# Fitting a nanobody to TusB

The site considered here on TusB, a subunit of a bacterial sulfurtransferase complex, mixes greasy side chains with charges of both signs across strands, loops and helices. Burying one kind of group without stranding its neighbours was the chemical problem. Every structure and binding effect described here was predicted by computation, and none was measured.

Target: MKVLHIIKKTNDTYAWEAALRQREKKDGQVLVLLLHDAVLASGPVDADGVFACRDDVAARGVKTKAQLVGYEEIVKMLLEADSVVCW

Starting nanobody: QVQLVESGGGSVQAGGSLRLSCAASGTTDIIALLGWFRQAPGKEREGVAALNVLLGTTYYADSVKGRFTVSLDNAKNTVYLQMNSLKPEDTALYYCAATTNYYNNTLNDGNYDYWGQGTQVTVSA

Folding the sequences together gives this model.
């Protein structure tokens, strides 16, 4: 089962805790995608399976340790997910 | 269950090229990362190259950057390792491996669950 968590707000600790706890269970593949202001996050952006939108990072002029993904990769994530959780 | 079968190994002189293949079968839709590892006699197994199946992103050990290229043919469920400018130090048994989860340390063999039998690459001076 493939689950995609989309986090859109900076410092959304509840979303982060929910996503990372689901990853710890190892009950399928869990990915986290940071969009909008979430790319400014101070959370564990270098954790396994965490990605940030390239355009949103560039628009805000920030540096991130999260792996960058563009529109094409984001579409692949959405199409392949069995469940999408938007926060 | 995922099965992996390597092929394409052989002997070549230094400076030559080889292309390794790894055919994946079974429940291949669960594969997140595909990797190539190698073990020379008397040495520990080390990561060589890896590929994120979903995104196509590739990762390489410093010792092979610019010389080796990993690629995936989704239609054939086959990952390739193109090895150019081969050196005697590249002599090893090469393994294909797969894991069902996404790890940042893509070249750590402890993160991989499924392994092929290996194919021998010998590079003579």

Numbering runs sequentially along each chain, without an antibody scheme. Edits always refer to the binder, and each candidate was compared with the parent sequence, the top-ranked design at the time. The first parent had no reliable docked position.

## The binder's three CDR loops

The first candidate combined I30V in CDR1 with L54I and L55V in CDR2, and ranked lower. These edits reshaped aliphatic side chains without adding new chemistry, and the docking stayed uncertain.

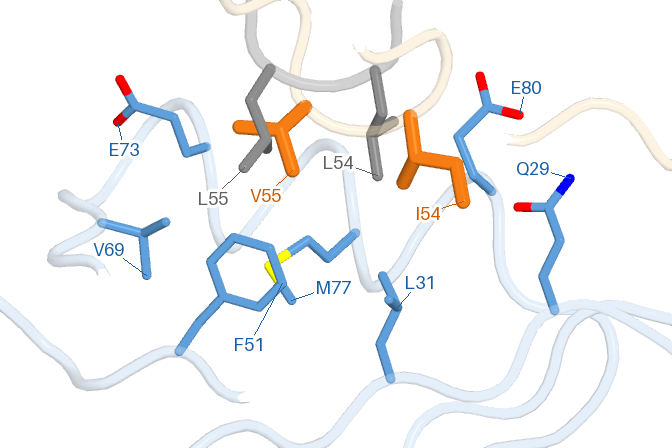
L55V and L54I near target L31, F51, V69 and M77, with old side chains gray, new ones orange and target residues blue. Here and below, any dashes link polar atoms that lie close in one sampled model; the text follows the consensus of the predictions, so the two can differ.

A32T, L55K and T100S, one edit in each loop, were predicted to be deleterious. The set was more polar and put a charge in CDR2, but gave no dependable contacts to interpret.

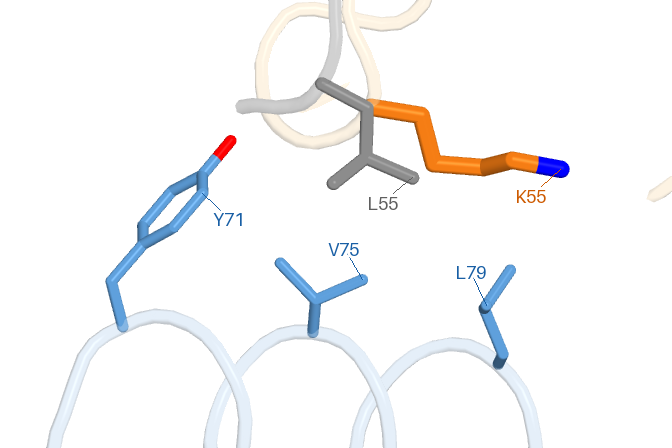
L55K with target Y71, V75 and L79, the old binder overlaid on the new pose.

Predicted affinity fell with I31R in CDR1 and Y102N and Y103K in CDR3. Trading an aliphatic group and two rings for polar and basic groups left the binder unplaced.

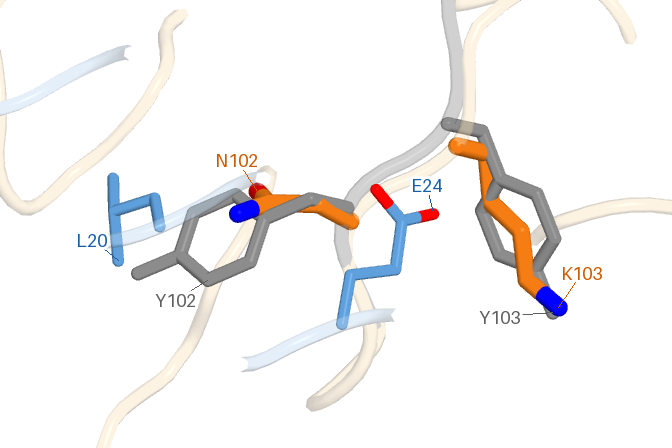
Y102N and Y103K with target L20 and E24, the old binder overlaid on the new pose.

D29Y in CDR1, joined by N101I, Y102E and N104S in CDR3, ranked lower. One loop gained a ring while the other lost one, and no clear complex emerged.

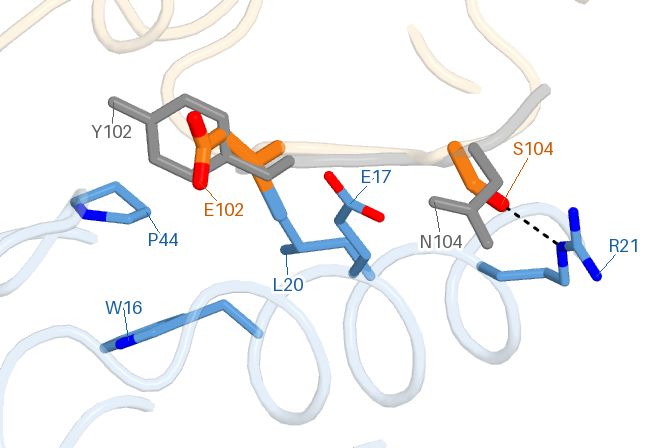
Y102E and N104S with target W16, E17, L20 and R21, the old binder overlaid on the new pose.

A candidate with L54S and Y59D in CDR2 and Y102F in CDR3 was predicted to bind more weakly. CDR2 lost hydrophobic bulk, but the docking was too doubtful to blame that.

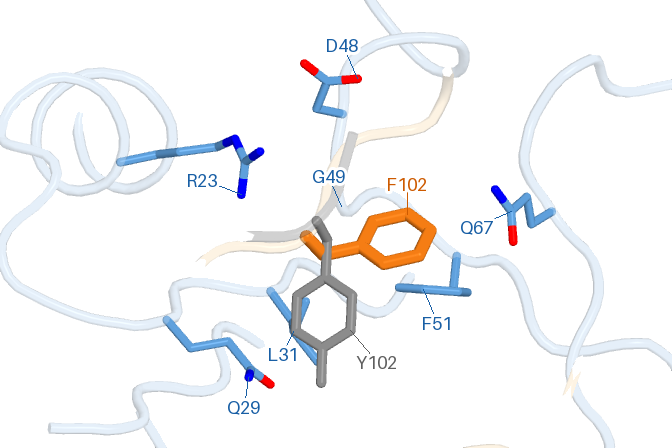
Y102F with target R23, L31, F51 and Q67.

I30D, L55R and N104S, spread over the three loops, were predicted to be damaging. Like lysine before it, arginine at 55 came with no settled interface.

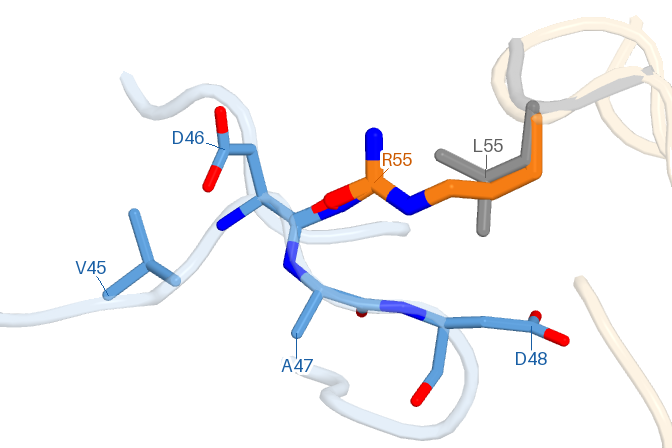
L55R with target V45, D46, A47 and D48, the old binder overlaid on the new pose.

L54D in CDR2, with N101W and N105R in CDR3, ranked lower. The large ring and added charges found no reliable partners, so the starting design remained the parent.

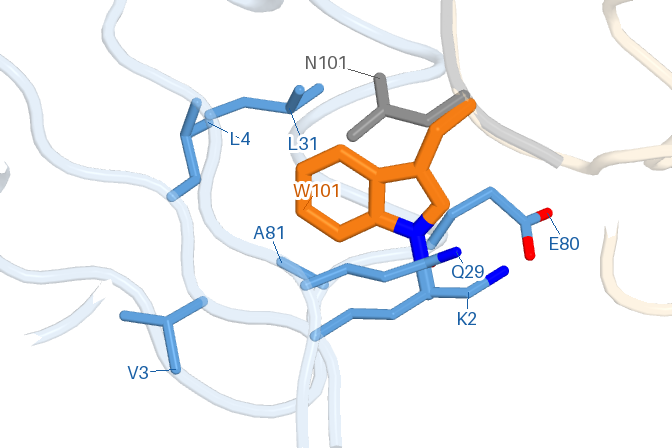
N101W with target K2, L4, Q29 and L31, the old binder overlaid on the new pose.

## CDR2, CDR3 and the target's strands and loops

With L55F and Y59S in CDR2 and Y103F in CDR3, predicted affinity rose sharply, and this candidate became the parent. A well-defined complex appeared. Binder F55 lay against target F51 and V69 on the strands and E73 and M77 on a helix, while its backbone hydrogen-bonded to target K76. Binder F103 rested on target D48, and S59 made no lasting contact. A broad, flat ring plausibly covered the largely apolar patch better than the smaller or charged residues tried at 55, although L55F was never tested alone.

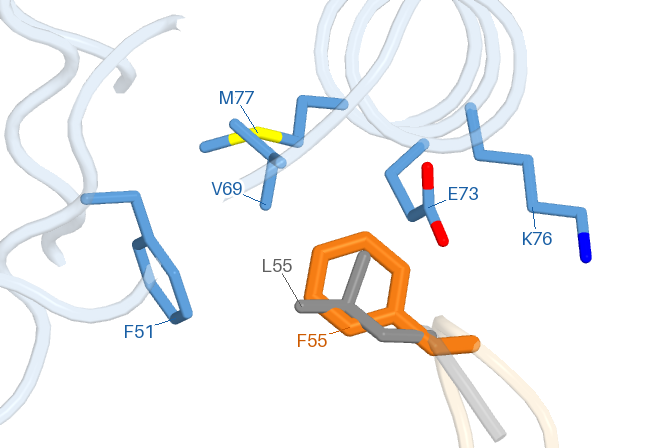
L55F with target F51, V69, E73, K76 and M77.

I30D and L34V in CDR1, with N101L in CDR3, were predicted to be strongly deleterious. The docking became uncertain again. In the parent, binder N101 had hydrogen-bonded to target R23 and the backbone of G28 and V30, which a leucine side chain cannot do. That was a likely cost, though binder I30 had also made a backbone bond to target Q29, and L34, without steady target contact, may have supported the fold.

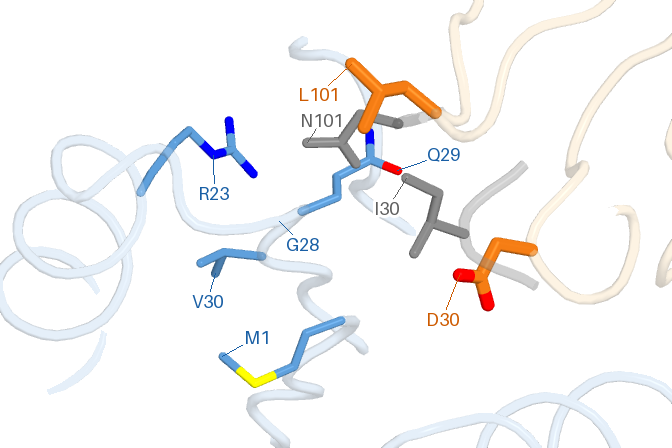
N101L and I30D with target M1, R23, G28, Q29 and V30.

N52F in CDR2, with N101Q and N104R in CDR3, was predicted to be beneficial and was carried forward. Binder F52 reached target F51, where asparagine had made no steady contact. Q101 kept the amide's hydrogen bonds, and added packing against target R23 and a bond to its backbone. Binder R104 kept the backbone bonds to target D46 and D48, exchanged hydrogen bonds to Q67 and the A47 backbone for one to the K65 backbone, and lay along D46 and Q67. A long hydrogen-bond donor seemed suited to this acidic loop, though the credit was shared.

Nearby, binder Y102 shifted from target Q29 and L31 to F51 and Q67. Binder A32 settled against target Q29 as I30 lost its bond there.

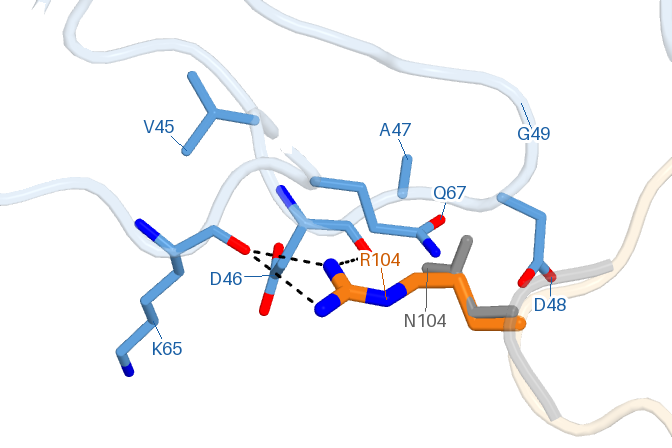
N104R with target D46, A47, D48, K65 and Q67.

A32L, F55N and R104I, one per loop, ranked far lower. No trustworthy complex remained. The set enlarged the small residue against target Q29, removed the ring from the apolar patch and took away arginine's donors at the acidic loop. Any of these could have been responsible.

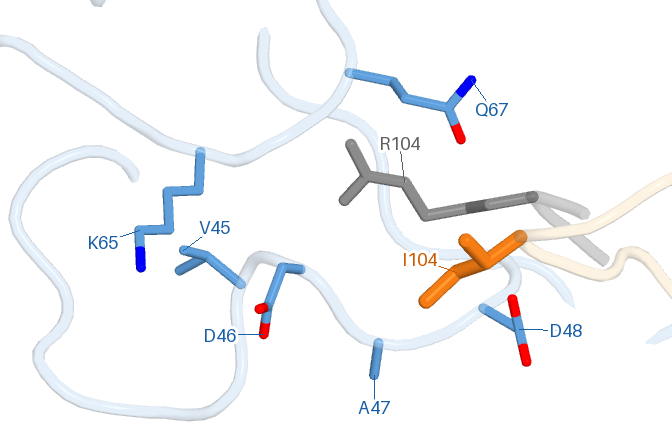
R104I with target D46, D48, K65 and Q67, the variant overlaid on the earlier design's pose.

## CDR1 and the neighbouring contacts

I30D and I31Q in CDR1, with N105D and T106Y in CDR3, were predicted to be advantageous, making this the new parent. The edited residues' own contacts did not explain why. Position 30 lost its faint contact with target M1 and Q29, 31 and 105 still only grazed Q29 and D48, and 106 stayed clear.

Elsewhere, binder D29 gained a backbone bond to target K2, and Y102 spread onto target L31 and G49. Binder F52 left target F51, and Q101 lost its bond to the R23 backbone. The benefit may have come from resettled loops. I30D, present in two earlier lower-ranked candidates, was evidently acceptable in this company.

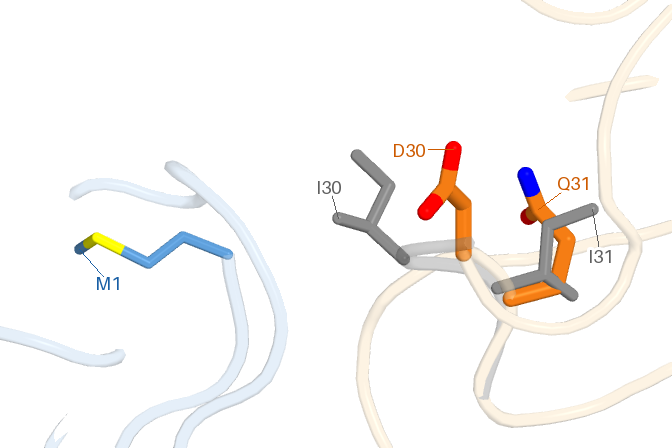
I30D and I31Q with target M1.

F55W in CDR2, alongside T100L, Y102F and R104Y in CDR3, was predicted to bind more weakly. The binder docked differently. W55 left target F51 and V69 for a patch including K2, L4, L31 and E80. Position 102, now without the hydroxyl that could bond to target Q67, moved to the helix around E73 and K76, as did Y104, which abandoned the acidic loop. Position 100 remained peripheral. The added bulk found contacts, but apparently in a poorer arrangement.

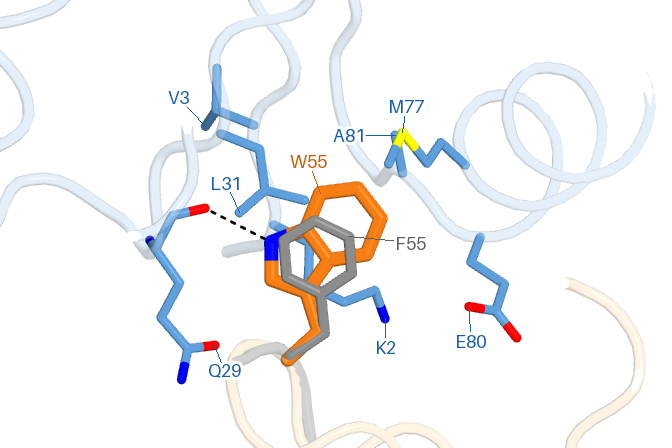
F55W with target K2, Q29, L31, M77 and E80, the old binder overlaid on the new pose.

Predicted affinity fell steeply with D29R and A32I in CDR1 and F55G in CDR2. The binder again lacked a reliable position. Glycine left nothing to cover target F51, V69 and M77. Arginine also brought a positive charge near target K2, and isoleucine may have crowded Q29, so the ring's share was uncertain.

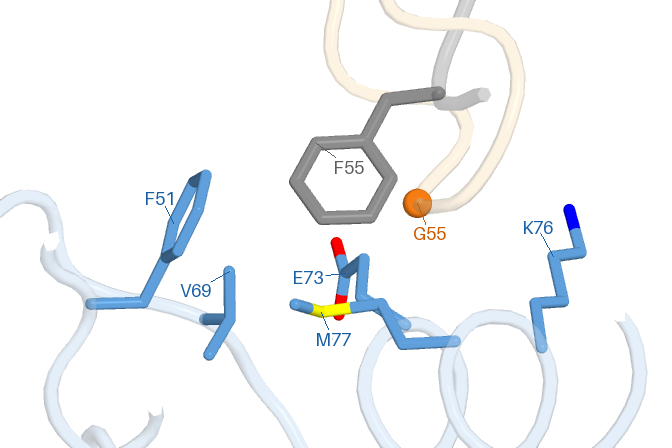
F55G with target F51, V69, E73, K76 and M77.

## CDR3 and the charged margins

Q31I in CDR1, with Q101N and F103R in CDR3, ranked lower. Position 31 still only brushed target Q29. Binder N101 bonded to target R23 but lost glutamine's packing and the bonds to the G28 and V30 backbone. Asparagine had reached that backbone in an earlier parent, so length alone was not the explanation. Binder R103 formed a salt bridge with target D48 but sat close to R23 and K26, whose repulsion may have offset it. Binder R104 also lost its packing against target D48, while D30 gained a bond to the target's M1 backbone.

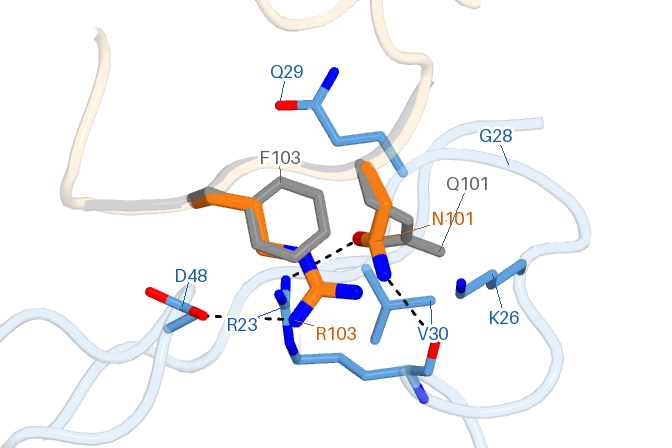
Q101N and F103R with target R23, K26, G28, V30 and D48.

L54R in CDR2, with T100P and F103I in CDR3, was predicted to be severely damaging. The defined complex dissolved. Binder L54 had nestled against target K76, M77 and E80, where arginine would meet a like charge as well as an opposite one. Proline may have distorted CDR3, and isoleucine removed the flat face lying on target D48.

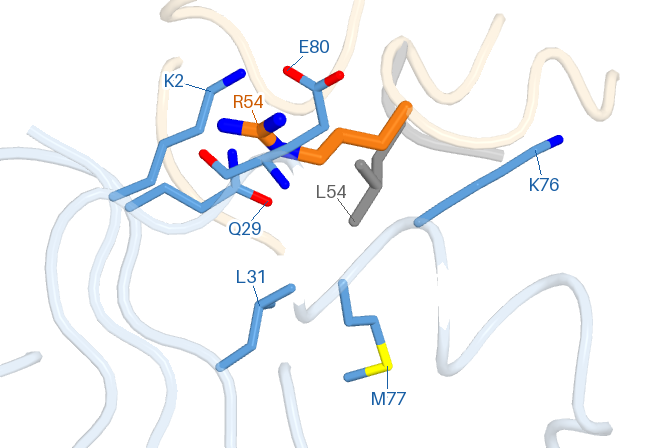
L54R with target K76, M77 and E80, the variant overlaid on the earlier design's pose.

## The whole interface

The best design was the twelfth candidate, which ranked far above the start and had a confidently predicted interface. It carried I30D, I31Q, N52F, L55F, Y59S, N101Q, Y103F, N104R, N105D and T106Y.

Final nanobody: QVQLVESGGGSVQAGGSLRLSCAASGTTDDQALLGWFRQAPGKEREGVAALFVLFGTTSYADSVKGRFTVSLDNAKNTVYLQMNSLKPEDTALYYCAATTQYFRDYLNDGNYDYWGQGTQVTVSA

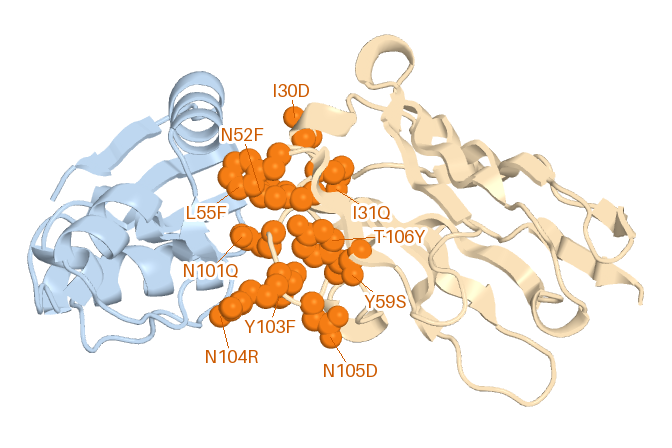
The final complex, with the target pale blue, the binder pale orange and side chains differing from the start as orange spheres.

The predictions favored an apolar CDR2, with binder F55 over target F51, V69 and M77, and L54 against the helix. In CDR3 they favored an amide at 101 for target R23 and the G28 and V30 backbone, and tyrosine at 102 to cover L31 and F51 while bonding to Q67. An uncharged ring at 103 and arginine at 104 suited the target's acidic loop. In CDR1, a small residue at 32 and the backbone of D29 met target Q29 and K2.

Because edits always came in groups, the cautions are inferences. The predictions disfavored sets that shrank, charged or enlarged F55, put a charge at 54, removed the hydrogen-bonding side chains at 101, 102 or 104, added bulk at 32, or placed a positive charge at 103 beside target R23 and K26.